A tryptophan sat among the strands of the target site, along with histidines, leucines and a phenylalanine. The target was a cupin type-2 domain-containing protein from unclassified Betaproteobacteria, and the design facing it was a 69-residue minibinder with three helices.

The target sequence: MPFKIRRIVSSHDANGKAIIGIDTVLESTPGVKDKNVQNAALWATSQMPVDMSSGADPVATKLQLSPGPSGSIFRMLELPPGTPALMHRTNTVDYVLLMEGECDMILDDGKEVHMNQGDVMVQQGTWHGWANRGNKTCRIAFVLIDAKKPAKVFSDH

The starting design, our first lead: SEEEIEEALEVSRELLDEEDKKGRLGPEDDLVKYLREQTENDPDFENLSDEEKEEVFRDAINRYMGGVP

The predicted pose of the binder on its target:
């Protein structure tokens, strides 16, 4: 049910030399609505340009669902077989990589797209839901980047 | 207190269930505004500061969505 993921973060030592600053195994956490959905926050940024001098681990504290102003969040998710879509949107541009398994993305007016392992997507804040209608767990990587609301979206409800 | 936070999270989850039944959960900032408006006079929130309410609402949204973008 929970998954584990090795997270490797490069950084700099006191002399400015490249090192590995973090090399740990993270364990996923479940969602409340569907306790079988698993997620792990991998990194986050809070400004653009990014400040790489802090040395802090931004996911050592609780993160929000979406990045803050000028921020980003990097997440890994696992959706078990039969996970239904939860229709929503975010004011983000998302880079999406399907790492393992398969899933469907459901949009407006009955439109759907099926994603297979190795497929990539750029999501521009569209109304959507992720469904795993297959018989295997799917693993999906997401990078969410704070974005302005699209001008053509008239209702967020 | 821990009990007050737990009650506030549960009320927030119930309100998010209502939005989910409508088939569209909006962006986090809009959901925070919705939750704040719906709980403005709710006694389960009366002892929470505005900052504590903000933290509760965002925690509830993240838990509800399971971190799914």

Every structure here was predicted by computer, and every outcome was calculated from the modelled interface rather than measured.

## Mutant 1: positions 59 and 68

The first mutant had glutamate in place of Asp59 and tyrosine in place of Val68, and it ranked far below the starting design. Asp59, in the binder's third helix, had formed a salt bridge with the target's Lys62. Val68, in the binder's tail, had rested against target Leu77 and Trp130. The mutant could not be placed reliably on the target. Tyrosine may have been too bulky, but either substitution could have been responsible.

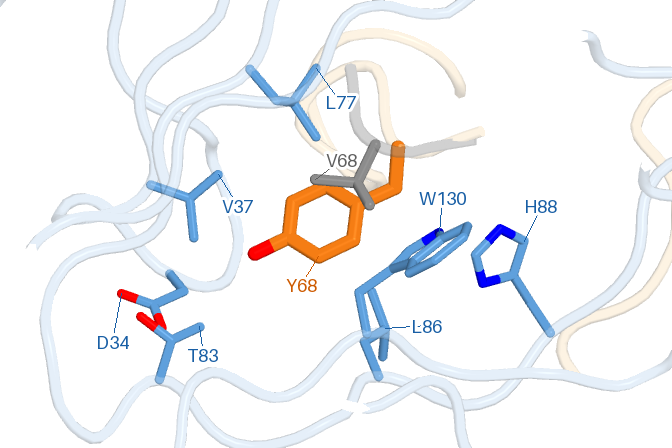
Tyrosine (orange) in place of Val68 (gray), with target residues in blue, including Leu77, His88 and Trp130. Each close-up shows one of several predicted models, with close polar atoms joined by dashes; the description keeps to bonds found in a majority of the models.

## Mutant 2: positions 19 and 30

With alanine in place of Glu19 and glutamate in place of Asp30, the binder scored far below the current lead. Neither original residue, in the first and second helices respectively, had kept up any contact with the target, yet the predicted binding mode became uncertain. The contacts did not explain this.

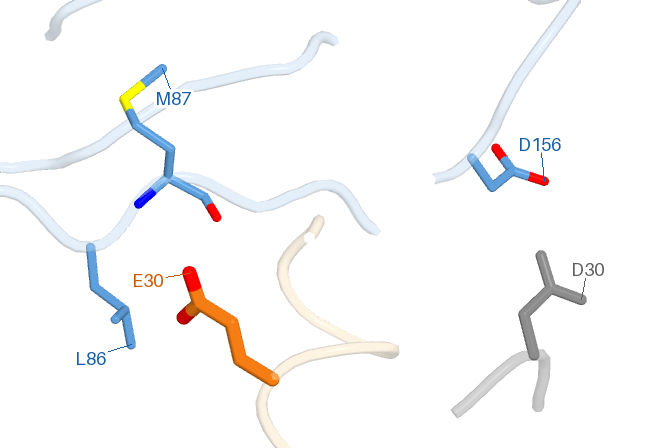
Glutamate in place of Asp30, laid onto the earlier design's pose, with target Leu86, Met87 and Asp156.

## Mutant 3: position 67

Alanine in place of Gly67 ranked worse than the current lead. This tail glycine had only brushed the target's Asn39, Leu65, Arg75 and Leu77. Alanine pressed against target Asn39, Leu63 and Arg75, and the binder's Arg24 picked up target Asp156. So added contact was no guarantee of improvement. Perhaps the tail needed the backbone freedom that glycine allows.

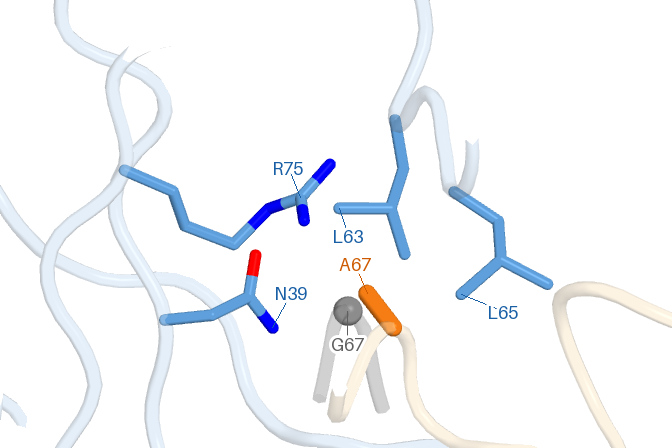
Alanine in place of Gly67, with target Asn39, Leu63, Leu65 and Arg75.

## Mutant 4: position 68

Next came serine in place of Val68, which ranked far lower than the current lead. Valine had offered a hydrophobic surface to the target's Leu77 and Trp130, while its backbone hydrogen-bonded to target His88. With serine, no dependable complex emerged. A small polar side chain was probably a poor partner for that greasy patch.

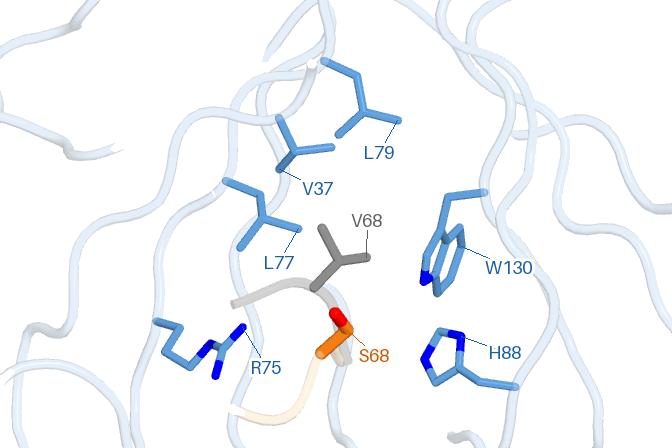
Serine in place of Val68, with target residues including Leu77, His88 and Trp130.

## Mutant 5: position 69

Glutamine in place of Pro69 scored far below the current lead. The binder's terminal proline had nestled against target Leu77, Phe142 and Leu144, with backbone hydrogen bonds to target His128 and Trp130. The mutant had no convincing placement. The rigid ring likely both covered hydrophobic surface and oriented the backbone, jobs that a flexible, polar glutamine would do poorly.

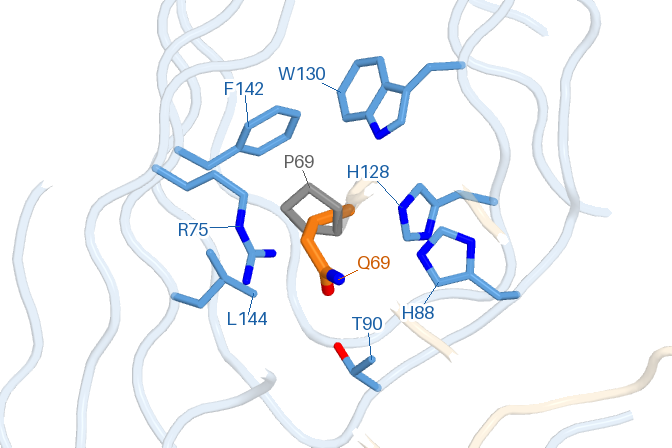
Glutamine in place of Pro69, with target residues including His128, Trp130, Phe142 and Leu144.

## Mutant 6: position 30

The mutant with asparagine in place of Asp30 ranked far worse than the current lead. The substitution removed a charge from the second helix while keeping nearly the same shape, and the binder's position became uncertain. Since the aspartate had no lasting target partner, the contacts offered no reason.

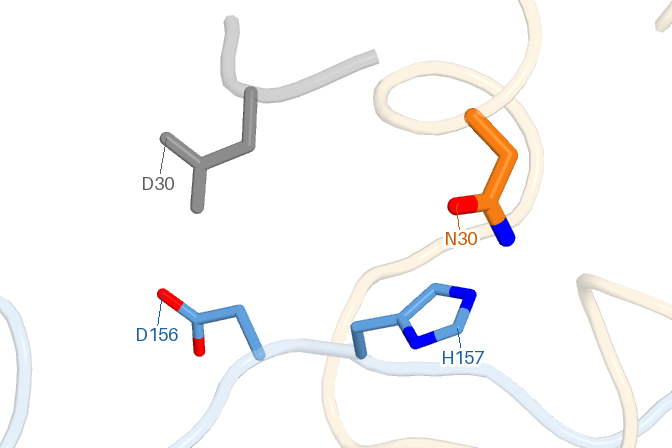
Asparagine in place of Asp30, overlaid on the earlier design's pose, with target Asp156 and His157.

## Mutant 7: position 26

Proline in place of Gly26 ranked higher than the starting design, and this mutant became the current lead. In the loop after the binder's first helix, glycine had grazed target Arg89, whereas proline lay against target Asp156.

Its neighbours adjusted too. Binder Arg24 gained contact with target Met87 and a hydrogen bond to the backbone of target His157. Binder Leu25 traded packing against target His88 for a backbone hydrogen bond to it, while binder Pro27 let go of target Thr90 and Asn91. Proline plausibly stiffened the loop in a useful shape.

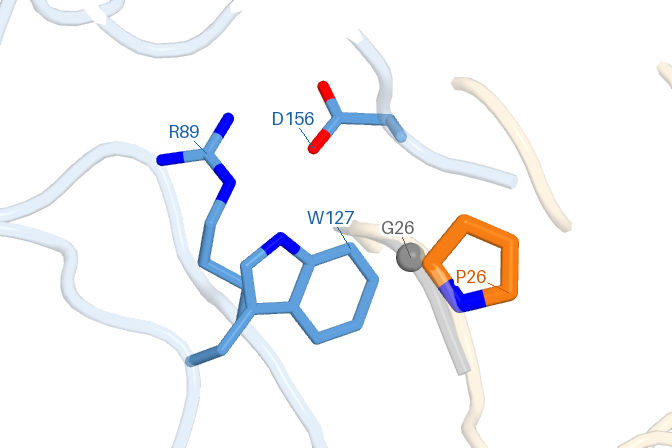
Proline in place of Gly26, with target Arg89, Trp127 and Asp156.

## Mutant 8: positions 25 and 28

Isoleucine in place of Leu25, together with leucine in place of Glu28, scored far below the current lead. The loop's Leu25 had touched target Leu86 and made backbone hydrogen bonds to target Met87 and His88. Glu28, in the second helix, had hydrogen-bonded to the backbone of target Leu65 and Ser66. The mutant yielded no trustworthy arrangement. A leucine side chain cannot make glutamate's bonds, and isoleucine's branching may have strained the loop, but the effects could not be separated.

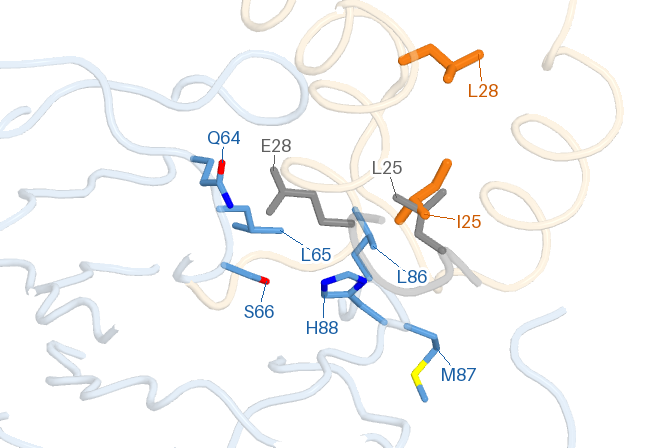
Isoleucine in place of Leu25 and leucine in place of Glu28, laid onto the earlier design's pose, with target residues including Leu65, Ser66 and Leu86.

## Mutant 9: positions 62 and 65

With valine in place of Asn62 and phenylalanine in place of Met65, the binder scored above the current lead. Both third-helix substitutions were carried forward alongside Pro26.

Valine gave up asparagine's hydrogen bonds to target Arg75 and the backbone of target Leu63, but stayed against target Gln64 and Leu65. Phenylalanine met the same target residues as methionine had: Leu65, Leu86 and His88. Binder Pro27 also regained target Thr90. Stiffer hydrophobic side chains may have fitted this leucine-rich surface better, though this mutant alone could not divide the credit.

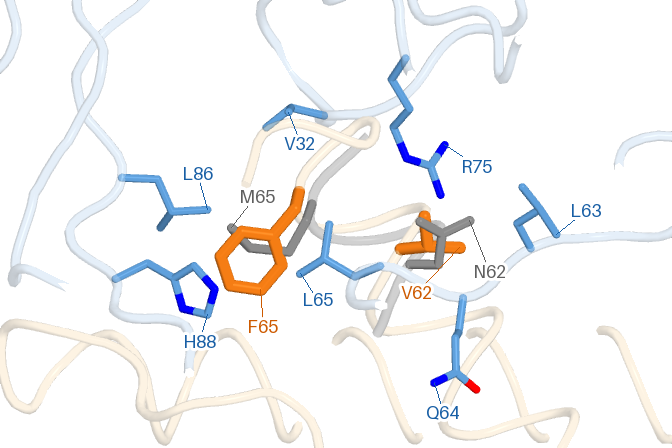
Valine in place of Asn62 and phenylalanine in place of Met65, with target residues including Gln64, Leu65, Leu86 and His88.

## Mutant 10: positions 30 and 64

Glutamate in place of Asp30, paired with tryptophan in place of Tyr64, ranked about level with the current lead, which stayed. Binder Asp30 had by now come near the like-charged target Asp156, while glutamate had no consistent partner. In the third helix, tryptophan kept tyrosine's contact with target Leu86 and added packing and a backbone hydrogen bond with target Lys33. These apparent gains brought no net benefit.

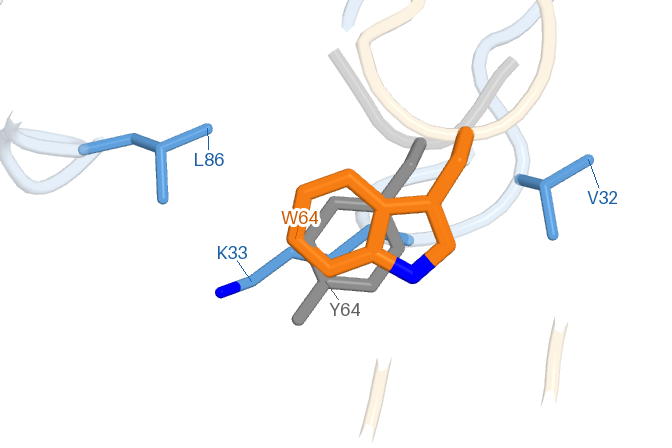
Tryptophan in place of Tyr64, with target Val32, Lys33 and Leu86.

## Mutant 11: position 68

Isoleucine in place of Val68 scored about the same as the current lead and was not kept. It retained the target's Leu77 and Trp130 and also reached its Val37 and Leu79. Set beside serine, this suggested that a branched hydrophobic side chain mattered here, and that valine was already large enough.

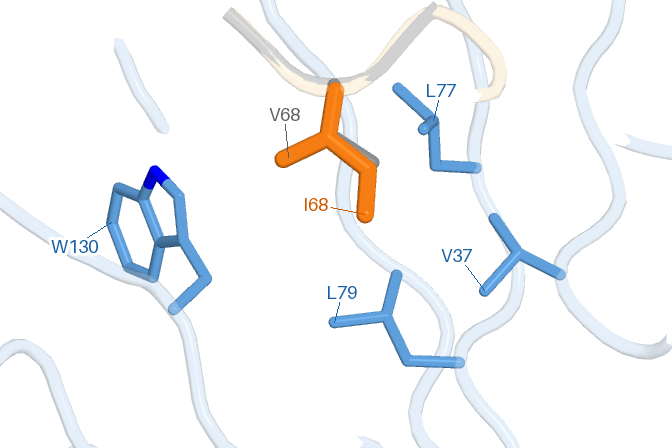
Isoleucine in place of Val68, with target Val37, Leu77, Leu79 and Trp130.

## Mutant 12: position 63

With lysine in place of Arg63, the design ranked far lower than the current lead. This third-helix arginine had only skimmed target Gly31 and Val32, and lysine preserved its charge. Even so, the prediction no longer settled on a clear complex, a loss those faint contacts could not account for.

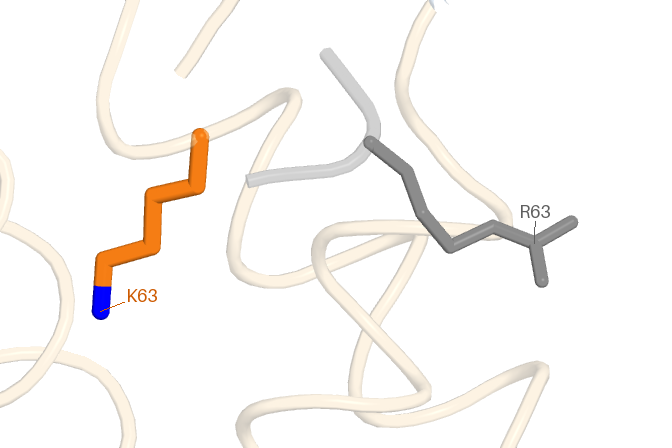
Lysine in place of Arg63, laid onto the earlier design's pose, with no target residue close enough to draw.

## Mutant 13: positions 65 and 68

This mutant had methionine in place of Phe65 and isoleucine in place of Val68, and it ranked far worse than the current lead. Phenylalanine had covered target Leu65, Leu86 and His88, and valine target Leu77 and Trp130. Now no reliable interface remained. Because isoleucine alone had been neutral, suspicion fell on losing phenylalanine. Methionine had served beside Asn62 and Val68 in earlier binders, so its cost probably depended on those neighbours.

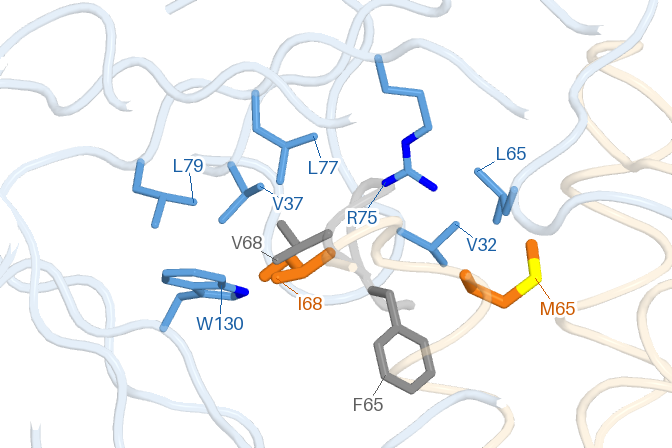
Isoleucine in place of Val68 and methionine in place of Phe65, with target residues including Leu65, Leu77 and Trp130.

## Mutant 14: position 26

Lysine in place of Pro26 scored far below the current lead. Proline had leaned on target Asp156, so a positive charge might have seemed attractive, but the mutant found no secure position. Together with the glycine comparison, this suggested that loop shape counted for more here than charge pairing.

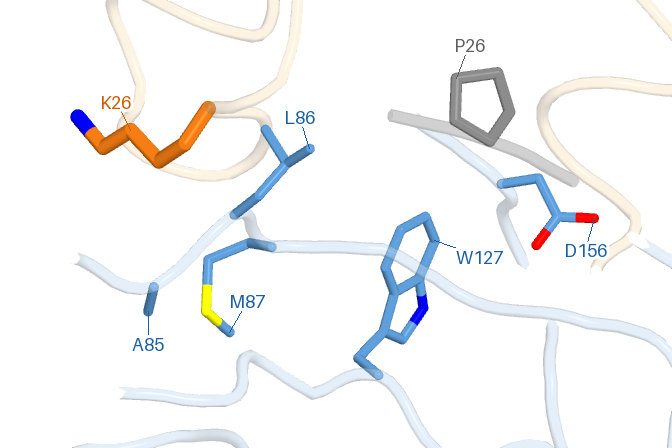
Lysine in place of Pro26, overlaid on the earlier design's pose, with target residues including Met87, Trp127 and Asp156.

## Mutant 15: position 20

Alanine in place of Asp20 ranked roughly even with the current lead and was left behind. In the starting design, this first-helix aspartate had formed a salt bridge with target Lys33, but by now it merely grazed target Leu86. Alanine made no persistent contact, and there was apparently little to lose.

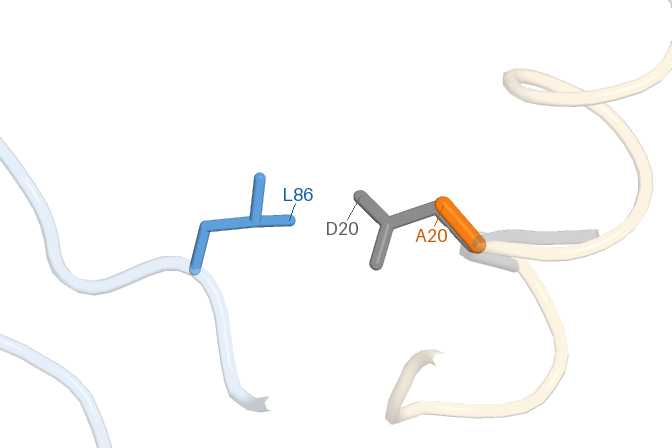
Alanine in place of Asp20, with target Leu86.

## Mutant 16: position 25

The binder ranked far worse than the current lead with threonine in place of Leu25. Leucine had sat against target Leu86 while its backbone hydrogen-bonded to target Met87, His88 and Arg89. The mutant's placement was unresolved. Threonine is smaller and more polar and, like the isoleucine tried earlier, branches next to the backbone, so it may have disturbed both packing and loop shape.

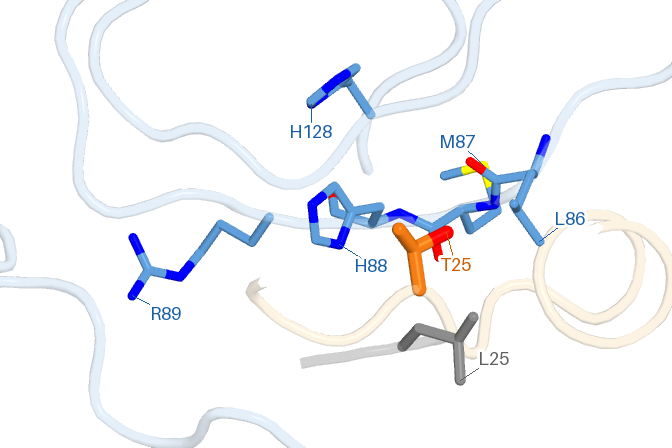
Threonine in place of Leu25, laid onto the earlier design's pose, with target residues including Leu86, Met87, His88 and Arg89.

## Mutant 17: positions 30 and 68

Combining glutamate in place of Asp30 with isoleucine in place of Val68 scored about level with the current lead, and neither was kept. Glutamate touched target Asp156, leaving the like charges close. Isoleucine again added target Val37 and Leu79, while binder Leu25 lost its backbone hydrogen bond to target His88. Gains and losses may have cancelled.

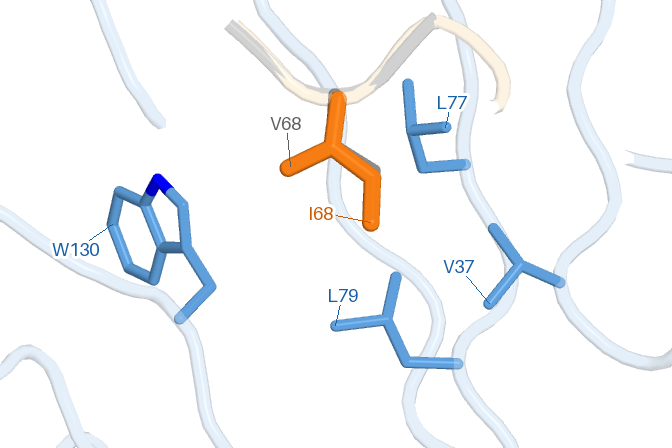
Isoleucine in place of Val68, shown with target Val37, Leu77, Leu79 and Trp130.

## What the predictions favored

The best design was mutant 9, with proline in place of Gly26, valine in place of Asn62 and phenylalanine in place of Met65. It ranked far higher than the start, and its interface was confidently predicted.

Its sequence: SEEEIEEALEVSRELLDEEDKKGRLPPEDDLVKYLREQTENDPDFENLSDEEKEEVFRDAIVRYFGGVP

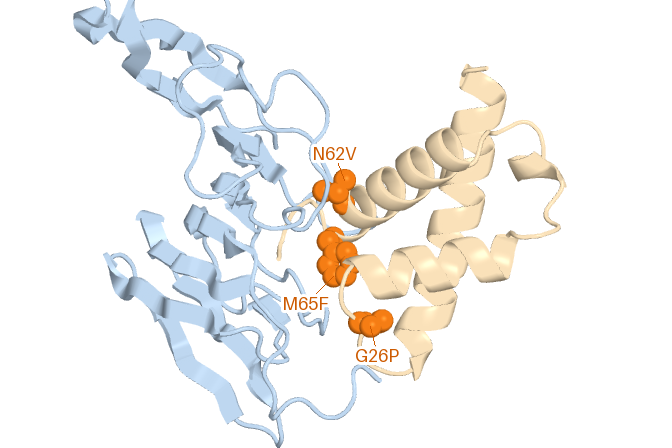
The whole final complex, with the target pale blue, the binder pale orange and the side chains that differ from the start as orange spheres.

Three main regions of the binder carried the modelled interface. In the tail, the predictions favored glycine at 67, valine or isoleucine at 68 against target Leu77 and Trp130, and proline at 69 against target Phe142 and Leu144. In the third helix, they favored hydrophobic Val62 and aromatic Phe65 together over target Leu65, with binder Asp59 still paired to target Lys62. Around the first loop, they favored leucine at 25 against target Leu86 and a rigid proline at 26, with binder Glu28 still hydrogen-bonding to the target's backbone.

The predictions argued against polar replacements at binder positions 25, 26, 68 and 69, and possibly against a large aromatic at 68. Simply adding contacts earned nothing. Even asparagine at 30 and lysine at 63 fared badly, so a mild substitution at a position with little target contact could not be assumed safe.